Biochemist: An arginine stands out on a helix of our target, the ribosomal protein S18 acetylase RimI from the Terrabacteria group, in a patch rich in acidic residues. The binder is a nanobody, numbered sequentially along its chain rather than by an antibody scheme.

The target sequence is: MTTEPNTSTGIRFAVPDDAPTAARLQVEFAVEFDSPTPSREVLTPRFRALIADASAFVLFAGAPPEPQGYAVVTLRPTVYCDGPLAVLDELYVGPGLRGAGIGTALLEHAIAEVRRRGGGEMHINVDEDDVDARRFYERQGFVNIEPGTDYRMLCYIREL

The starting nanobody is: EVQLVESGGGLVQAGGSLRLSCAASGFIFRDYEMYWYRQAPGKQRVVVASISSSGNTLYSNSVKGRFTISRDNAKNTVYLQMNSLKPEDTAVYYCAAAKENPEDGTVKEYWGQGTQVTVSS

Predicted structure:
């Protein structure tokens, strides 16, 4: 029998039946940033498929139906190493819950899972003017300037 | 037949107020989370506000403090009170309803046809 002196909200993997909860959080995230997003009805089957896909995973901070935050990670093959390349597609903590280490916990668990799957590198896209997000990721060891250089790496996009 | 019918849109001067209404029929209104979306010219549709079946509200940062969502379950109606209106609030406003279906893990949603809000300087 254990007498664990504290209990914290755990980080846990989503299962396909959690897709409605992930969709709700995605909409809440988009509302905060005035961003377009598909509706919950459209997002739910997309999240179900994503969660079931071996090339992706979703983490919750806390249990459905009311998690405190979530992260979405996708993985793709790369020619540069034996393991996959990870992309952190979403990292969100509800308003009023920030500053309590939930975002760090989600990211640390995401990194640990990527390492377990053999990955050695994780990417995140951040808008240049999102100073708070940039500060957070830089504190976690992400860079957009290669050591020993003086220019930024850029992501270019084109609609098809 | 399910219907969501928005009303209360129109032309208003900057700094003015409007109250939008959305009357619902054909489903159990009290069980649904209700949303107001807007779509400005040339832009994609975004959520402005939502209210859960238990009354919890969420607002986009661009309208927080100026807009208030509310619901009246006896009248099957959701409202959006819009105060201190700005030209950037000009958009078509849509009412939507959503509910999780626990038997199959899907979300069912319904949409209104929209009402135009135009805020002039």
């Amino acid at each position: 029998m254990t007498t664990e002196p504290n209990t914290s909200t755990g980080i846990r993997f989503a299962v396909p039946d959690d897709a409605p909860t992930a969709a709700r959080l995605q909409v809440e995230f988009a509302v905060e940033f005035d961003s377009p997003t598909p509706s919950r009805e459209v997002l739910t089957p997309r999240f179900r498929a994503l969660i079931a896909d071996a090339s992706a995973f979703v983490l919750f901070a806390g249990a459905p139906p009311e998690p405190q935050g979530y992260a979405v990670v996708t993985l793709r093959p790369t020619v540069y190493c034996d393991g996959p390349l990870a992309v952190l597609d979403e990292l969100y903590v509800g308003p009023g819950l920030r500053g309590a280490g939930i975002g760090t916990a989600l990211l640390e668990h995401a990194i640990a899972e990527v390492r377990r799957r053999g990955g050695g590198e994780m990417h995140i896209n951040v808008d240049e003017d999102d100073v708070d997000a940039r500060r957070f990721y830089e504190r976690q060891g992400f860079v957009n300037i290669e050591p020993g250089t003086d220019y930024r790496m850029l992501c270019y996009i084109r609609e098809l | 037949e399910v219907q969501l019918v928005e009303s209360g849109g129109g032309l208003v001067q900057a700094g003015g107020s409007l109250r939008l209404s959305c009357a619902a029929s054909g489903f159990i209104f009290r069980d649904y989370e209700m949303y107001w979306y807007r779509q400005a010219p040339g832009k994609q549709r975004v959520v402005v506000a939502s209210i859960s079946s238990s009354g919890n509200t969420l607002y986009s940062n661009s309208v927080k403090g100026r807009f208030t969502i509310s619901r009246d379950n006896a009248k099957n109606t959701v409202y959006l009170q819009m105060n201190s209106l700005k030209p950037e609030d000009t958009a078509v406003y849509y009412c939507a309803a959503a509910k999780e279906n626990p038997e199959d893990g899907t979300v069912k949603e319904y949409w209104g046809q929209g009402t135009q809000v135009t805020v002039s300087s």

How does it sit on the target?

Structural biologist: The predictions give it no reliable placement. All the structures and binding outcomes here are computational estimates, and none comes from a measurement. Each mutant is made from the current lead, the best design up to that point, and compared with it.

Biochemist: What does L58K do in the nanobody's CDR2?

Structural biologist: This mutant is expected to be a weaker binder than the start. A hydrophobic side chain becomes a long, positively charged one, but neither design docks convincingly, so no contact explains the decline. Leu58 stays.

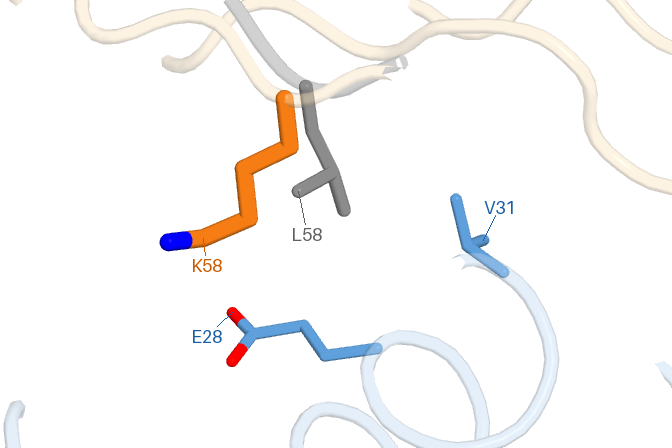
The binder's L58K mutation is shown with target Glu28 and Val31, with the old side chain in gray, the new one in orange and target residues in blue. Throughout, dashed lines are the polar contacts of just the one model drawn; the discussion ignores those that don't recur across predictions.

Biochemist: And A98Y, in CDR3?

Structural biologist: It too is expected to be a weaker binder. Tyrosine needs much more room than alanine, but with the placement uncertain before and after, I can't say whether crowding is responsible. The start remains the current lead.

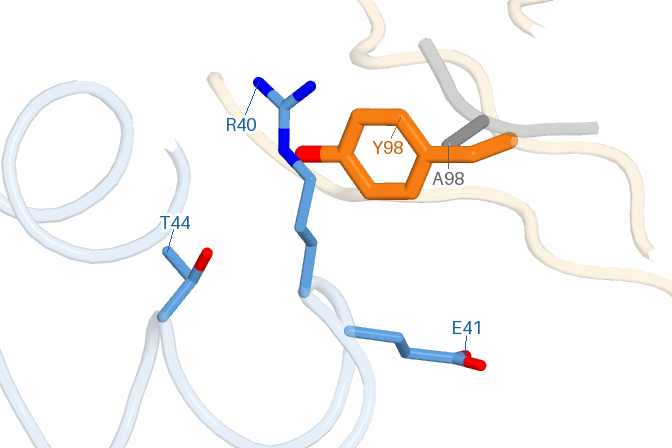
A98Y on the binder is shown with target Arg40, Glu41 and Thr44.

Biochemist: How does L58I compare?

Structural biologist: The expectation is again a weaker binder, so it is dropped. Isoleucine keeps leucine's size and hydrophobicity while branching closer to the backbone. There is still no dependable complex to show why that matters.

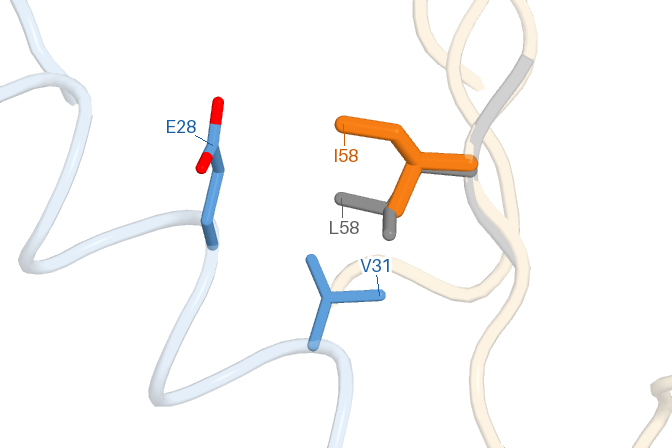
L58I on the binder appears with target Glu28 and Val31.

Biochemist: What about V107H, in CDR3?

Structural biologist: That is also expected to weaken binding. A small nonpolar side chain gives way to a larger, polar ring, but neither version has a trustworthy position on the target, leaving the cause open. We keep Val107.

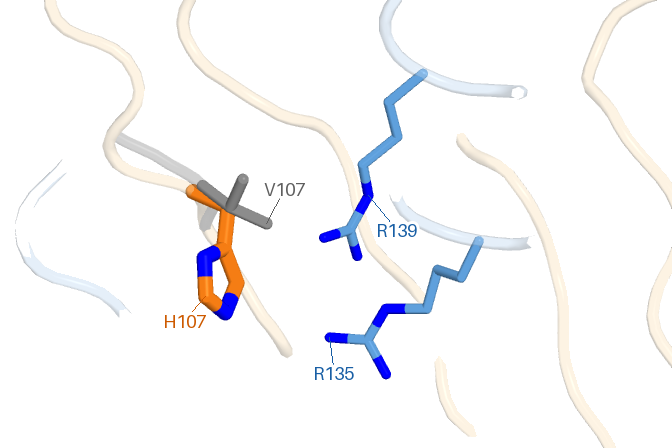
V107H is shown with target Arg135 and Arg139, with the old binder laid onto the mutant's pose.

Biochemist: What happens with G105Y, in the same loop?

Structural biologist: This mutant is expected to be a far stronger binder, and it becomes the current lead. Where the glycine version has no settled placement, there is now a defined complex. The binder's Tyr105 rests against Asp17 and Pro20 in a helical part of the target, and its backbone hydrogen-bonds to target Arg48. Aromatic rings often stack well on proline, so I infer that the ring gives CDR3 a foothold. Replacing glycine may also make the loop less floppy.

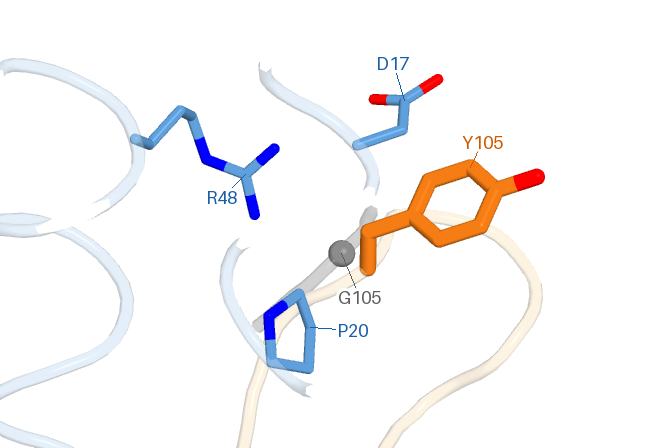
G105Y on the binder is shown with target Asp17, Pro20 and Arg48.

Biochemist: With Tyr105 in place, what does Y35D do in CDR1?

Structural biologist: It is expected to make a far weaker binder. In the current lead, Tyr35 hydrogen-bonds to target Arg40, the arginine you mention. With Asp35, the nanobody can no longer be placed reliably. An acid might seem a natural partner for arginine, but aspartate is much shorter than tyrosine and probably cannot reach from here. Tyr35 is retained.

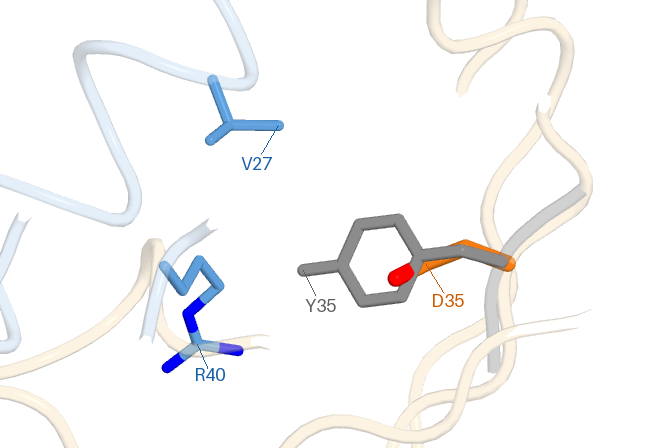
Y35D is shown with target Val27 and Arg40, with the mutant laid onto the earlier design's pose.

Biochemist: And E109D, in CDR3?

Structural biologist: Predicted binding is about the same. The binder's Glu109 hydrogen-bonds to target Ser39 and to the backbone of Arg40 and Glu41. It also lies against Glu41, despite their shared charge, and bonds to it through its own backbone. Asp109 keeps all of this except the bond to the Arg40 backbone. That suggests the carboxylate matters more than the exact length of the side chain. With nothing gained, the current lead keeps Glu109.

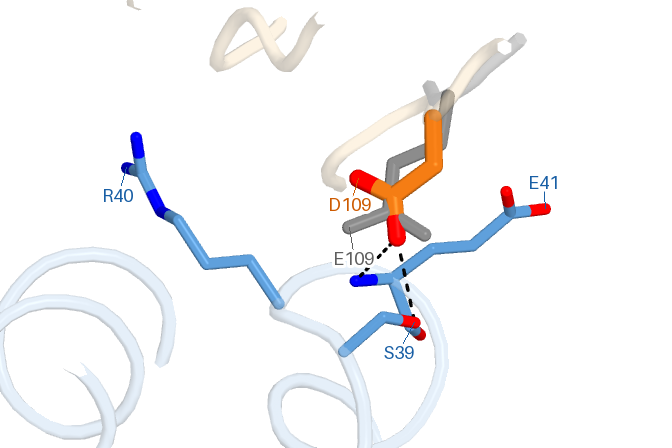
E109D on the binder appears with target Ser39, Arg40 and Glu41.

Biochemist: What comes of N56R, in CDR2?

Structural biologist: A stronger binder is expected. Asn56 has no lasting contact with the target, whereas Arg56 forms a salt bridge with Glu66 in a target loop. Arginine seems to supply both the reach and the charge needed to engage that acid. The current lead now carries N56R/G105Y.

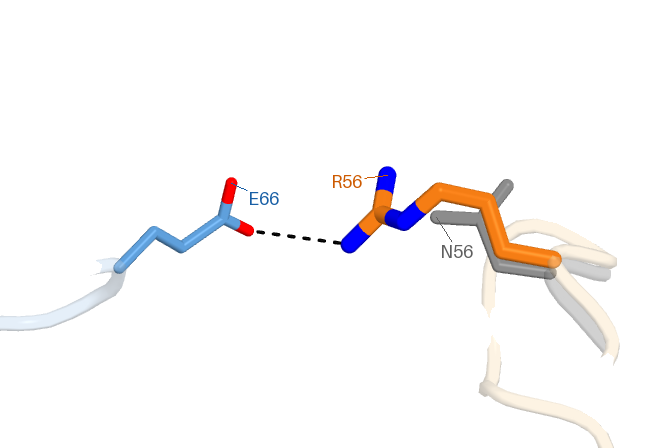
N56R on the binder is shown with target Glu66.

Biochemist: How does Y105S fare on that background?

Structural biologist: It is expected to be a far weaker binder. Ser105 keeps the backbone bond to target Arg48 and still touches Pro20, but loses Asp17. Elsewhere in CDR3, Glu100 comes away from target Pro20, and Glu109 loses its bonds to the backbone of target Arg40 and Glu41. My reading is that the ring provides contact surface and, in this design, helps seat the rest of the loop. Tyr105 stays.

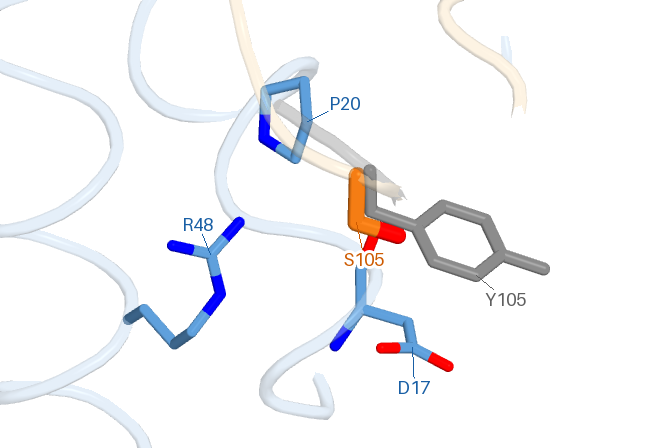
Y105S on the binder is shown with target Asp17, Pro20 and Arg48.

Biochemist: What about reversing a charge with E109K?

Structural biologist: That mutant is expected to bind far more weakly and is set aside. Glu109's hydrogen-bond network gives way to a complex with no dependable arrangement. On charge alone, you might choose lysine next to target Glu41. But Arg40 and Glu41 lie at the start of a helix, where exposed backbone NH groups favor a hydrogen-bond acceptor. Glutamate and aspartate can both play that role and lysine's side chain cannot, which would account for both mutations here.

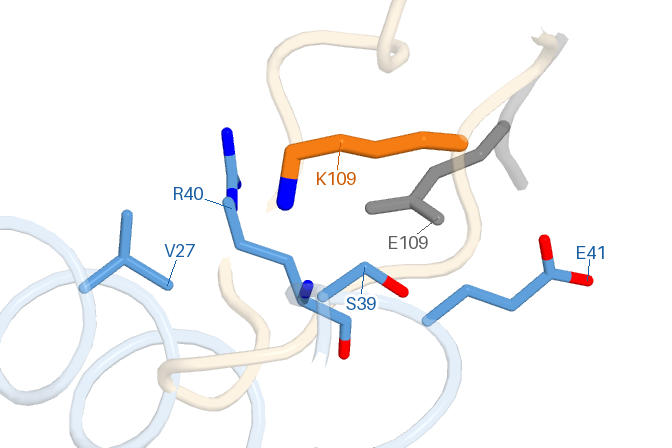
E109K is shown with target Val27, Ser39, Arg40 and Glu41, with the mutant laid onto the earlier design's pose.

Biochemist: What does L58K do when made in the current lead?

Structural biologist: It is expected to be a weaker binder here too, and now there are contacts to examine. The binder's Leu58 nestles against Glu28 and Val31 on a target helix. Lys58 still touches Glu28, but forms no salt bridge with it and loses Val31. Giving up that hydrophobic contact is the likely cost, so leucine remains.

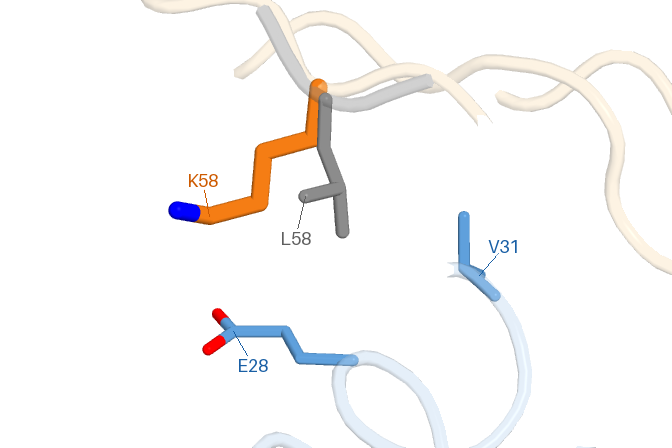
L58K on the binder appears with target Glu28 and Val31.

Biochemist: And L58Y?

Structural biologist: The prediction is a far weaker binder. Tyr58 stays against target Glu28 and adds a hydrogen bond to it, but the Val31 contact disappears, as does the bond between binder Tyr35 and target Arg40. The larger ring may shift how the nanobody sits, so that one new hydrogen bond comes at the expense of the surrounding fit. The current lead is unchanged.

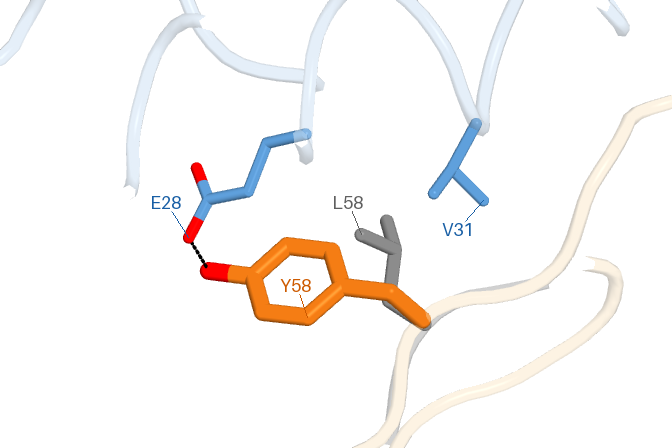
L58Y on the binder is shown with target Glu28 and Val31.

Biochemist: What is the effect of E33D, in CDR1?

Structural biologist: This one is expected to be a stronger binder. Both Glu33 and Asp33 form a salt bridge with target Arg40, so the contacts alone don't explain the gain. Perhaps the shorter side chain fits the gap better or gives up less freedom on pairing. The mutation is carried forward, making the current lead E33D/N56R/G105Y.

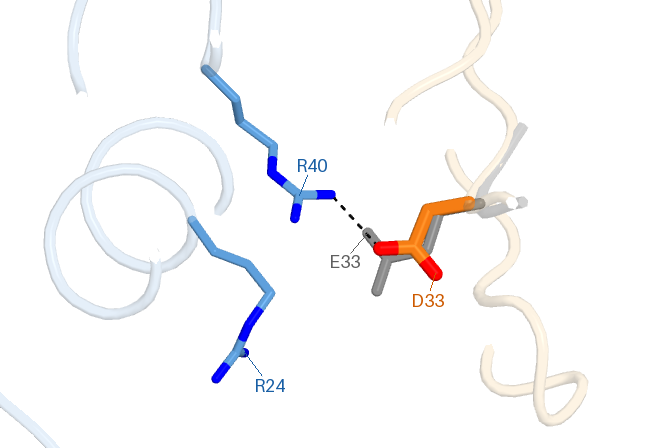
E33D on the binder is shown with target Arg24 and Arg40.

Biochemist: What happens with Y105G in that design?

Structural biologist: Returning to glycine is expected to give a weaker binder. The backbone bond to target Arg48 survives, since it needs no side chain, but the contacts with Asp17 and Pro20 are gone. As with serine, this points to the value of the ring, and Tyr105 is kept. The drop is smaller than for serine, but the parent designs differ, so it doesn't rank glycine above serine.

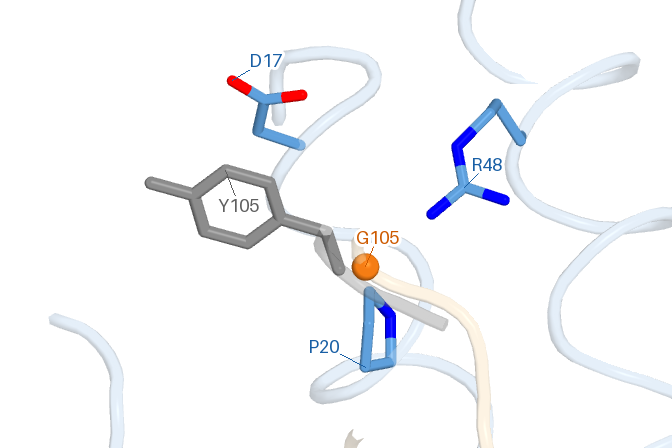
Y105G on the binder appears with target Asp17, Pro20 and Arg48.

Biochemist: And Y35D, with Asp33 and Arg56 present?

Structural biologist: It is expected to be a weaker binder than the current lead. Here Tyr35 both hydrogen-bonds to target Arg40 and lies against it, while Asp35 makes no persistent contact with the target. A backbone-to-backbone bond between binder Asn61 and target Glu32 is lost as well. This fits the idea that aspartate is too short for the position, and tyrosine stays.

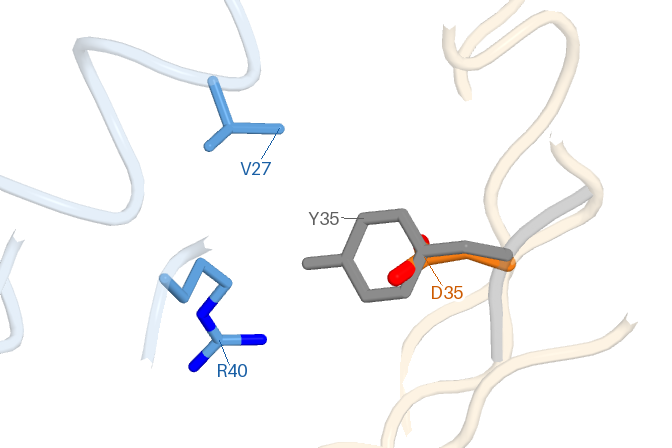
Y35D on the binder is shown with target Val27 and Arg40.

Biochemist: Which design comes out best overall?

Structural biologist: The one carrying E33D/N56R/G105Y. It is expected to be a far stronger binder than the start, and its interface is predicted with confidence.

Its sequence is: EVQLVESGGGLVQAGGSLRLSCAASGFIFRDYDMYWYRQAPGKQRVVVASISSSGRTLYSNSVKGRFTISRDNAKNTVYLQMNSLKPEDTAVYYCAAAKENPEDYTVKEYWGQGTQVTVSS

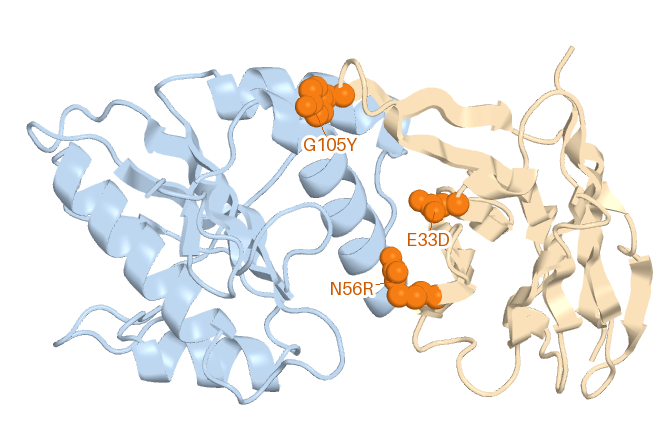
The whole final complex is shown with the target in pale blue, the binder in pale orange and the side chains that differ from the start as orange spheres.

Biochemist: So what does this target want from a binder?

Structural biologist: The predictions favor surrounding target Arg40. The binder offers it a salt bridge from position 33, where aspartate is preferred to glutamate, and a hydrogen bond and packing from Tyr35. An acid of either length at binder position 109 engages target Ser39 and the adjoining helix backbone. The binder's compact Ala98 and Val107 also touch Arg40, though the evidence against larger residues there comes only from designs with uncertain placement.

Farther out, the predictions favor tyrosine at binder position 105 against target Asp17 and Pro20, arginine at 56 to reach target Glu66, and leucine at 58 beside target Glu28. In the final complex, target Val31 is covered by the framework's Val47 and Ser60 rather than by Leu58. The framework also meets target Glu32, Asp34 and Pro36, but no mutant tests those contacts directly.

On the binder, the predictions argue against shrinking Tyr105 to serine or glycine, shortening Tyr35 to aspartate, putting lysine at 109, or replacing Leu58 with lysine, isoleucine or tyrosine. They favor a complementary charge where it can reach its partner without sacrificing the packing and hydrogen bonds already in place.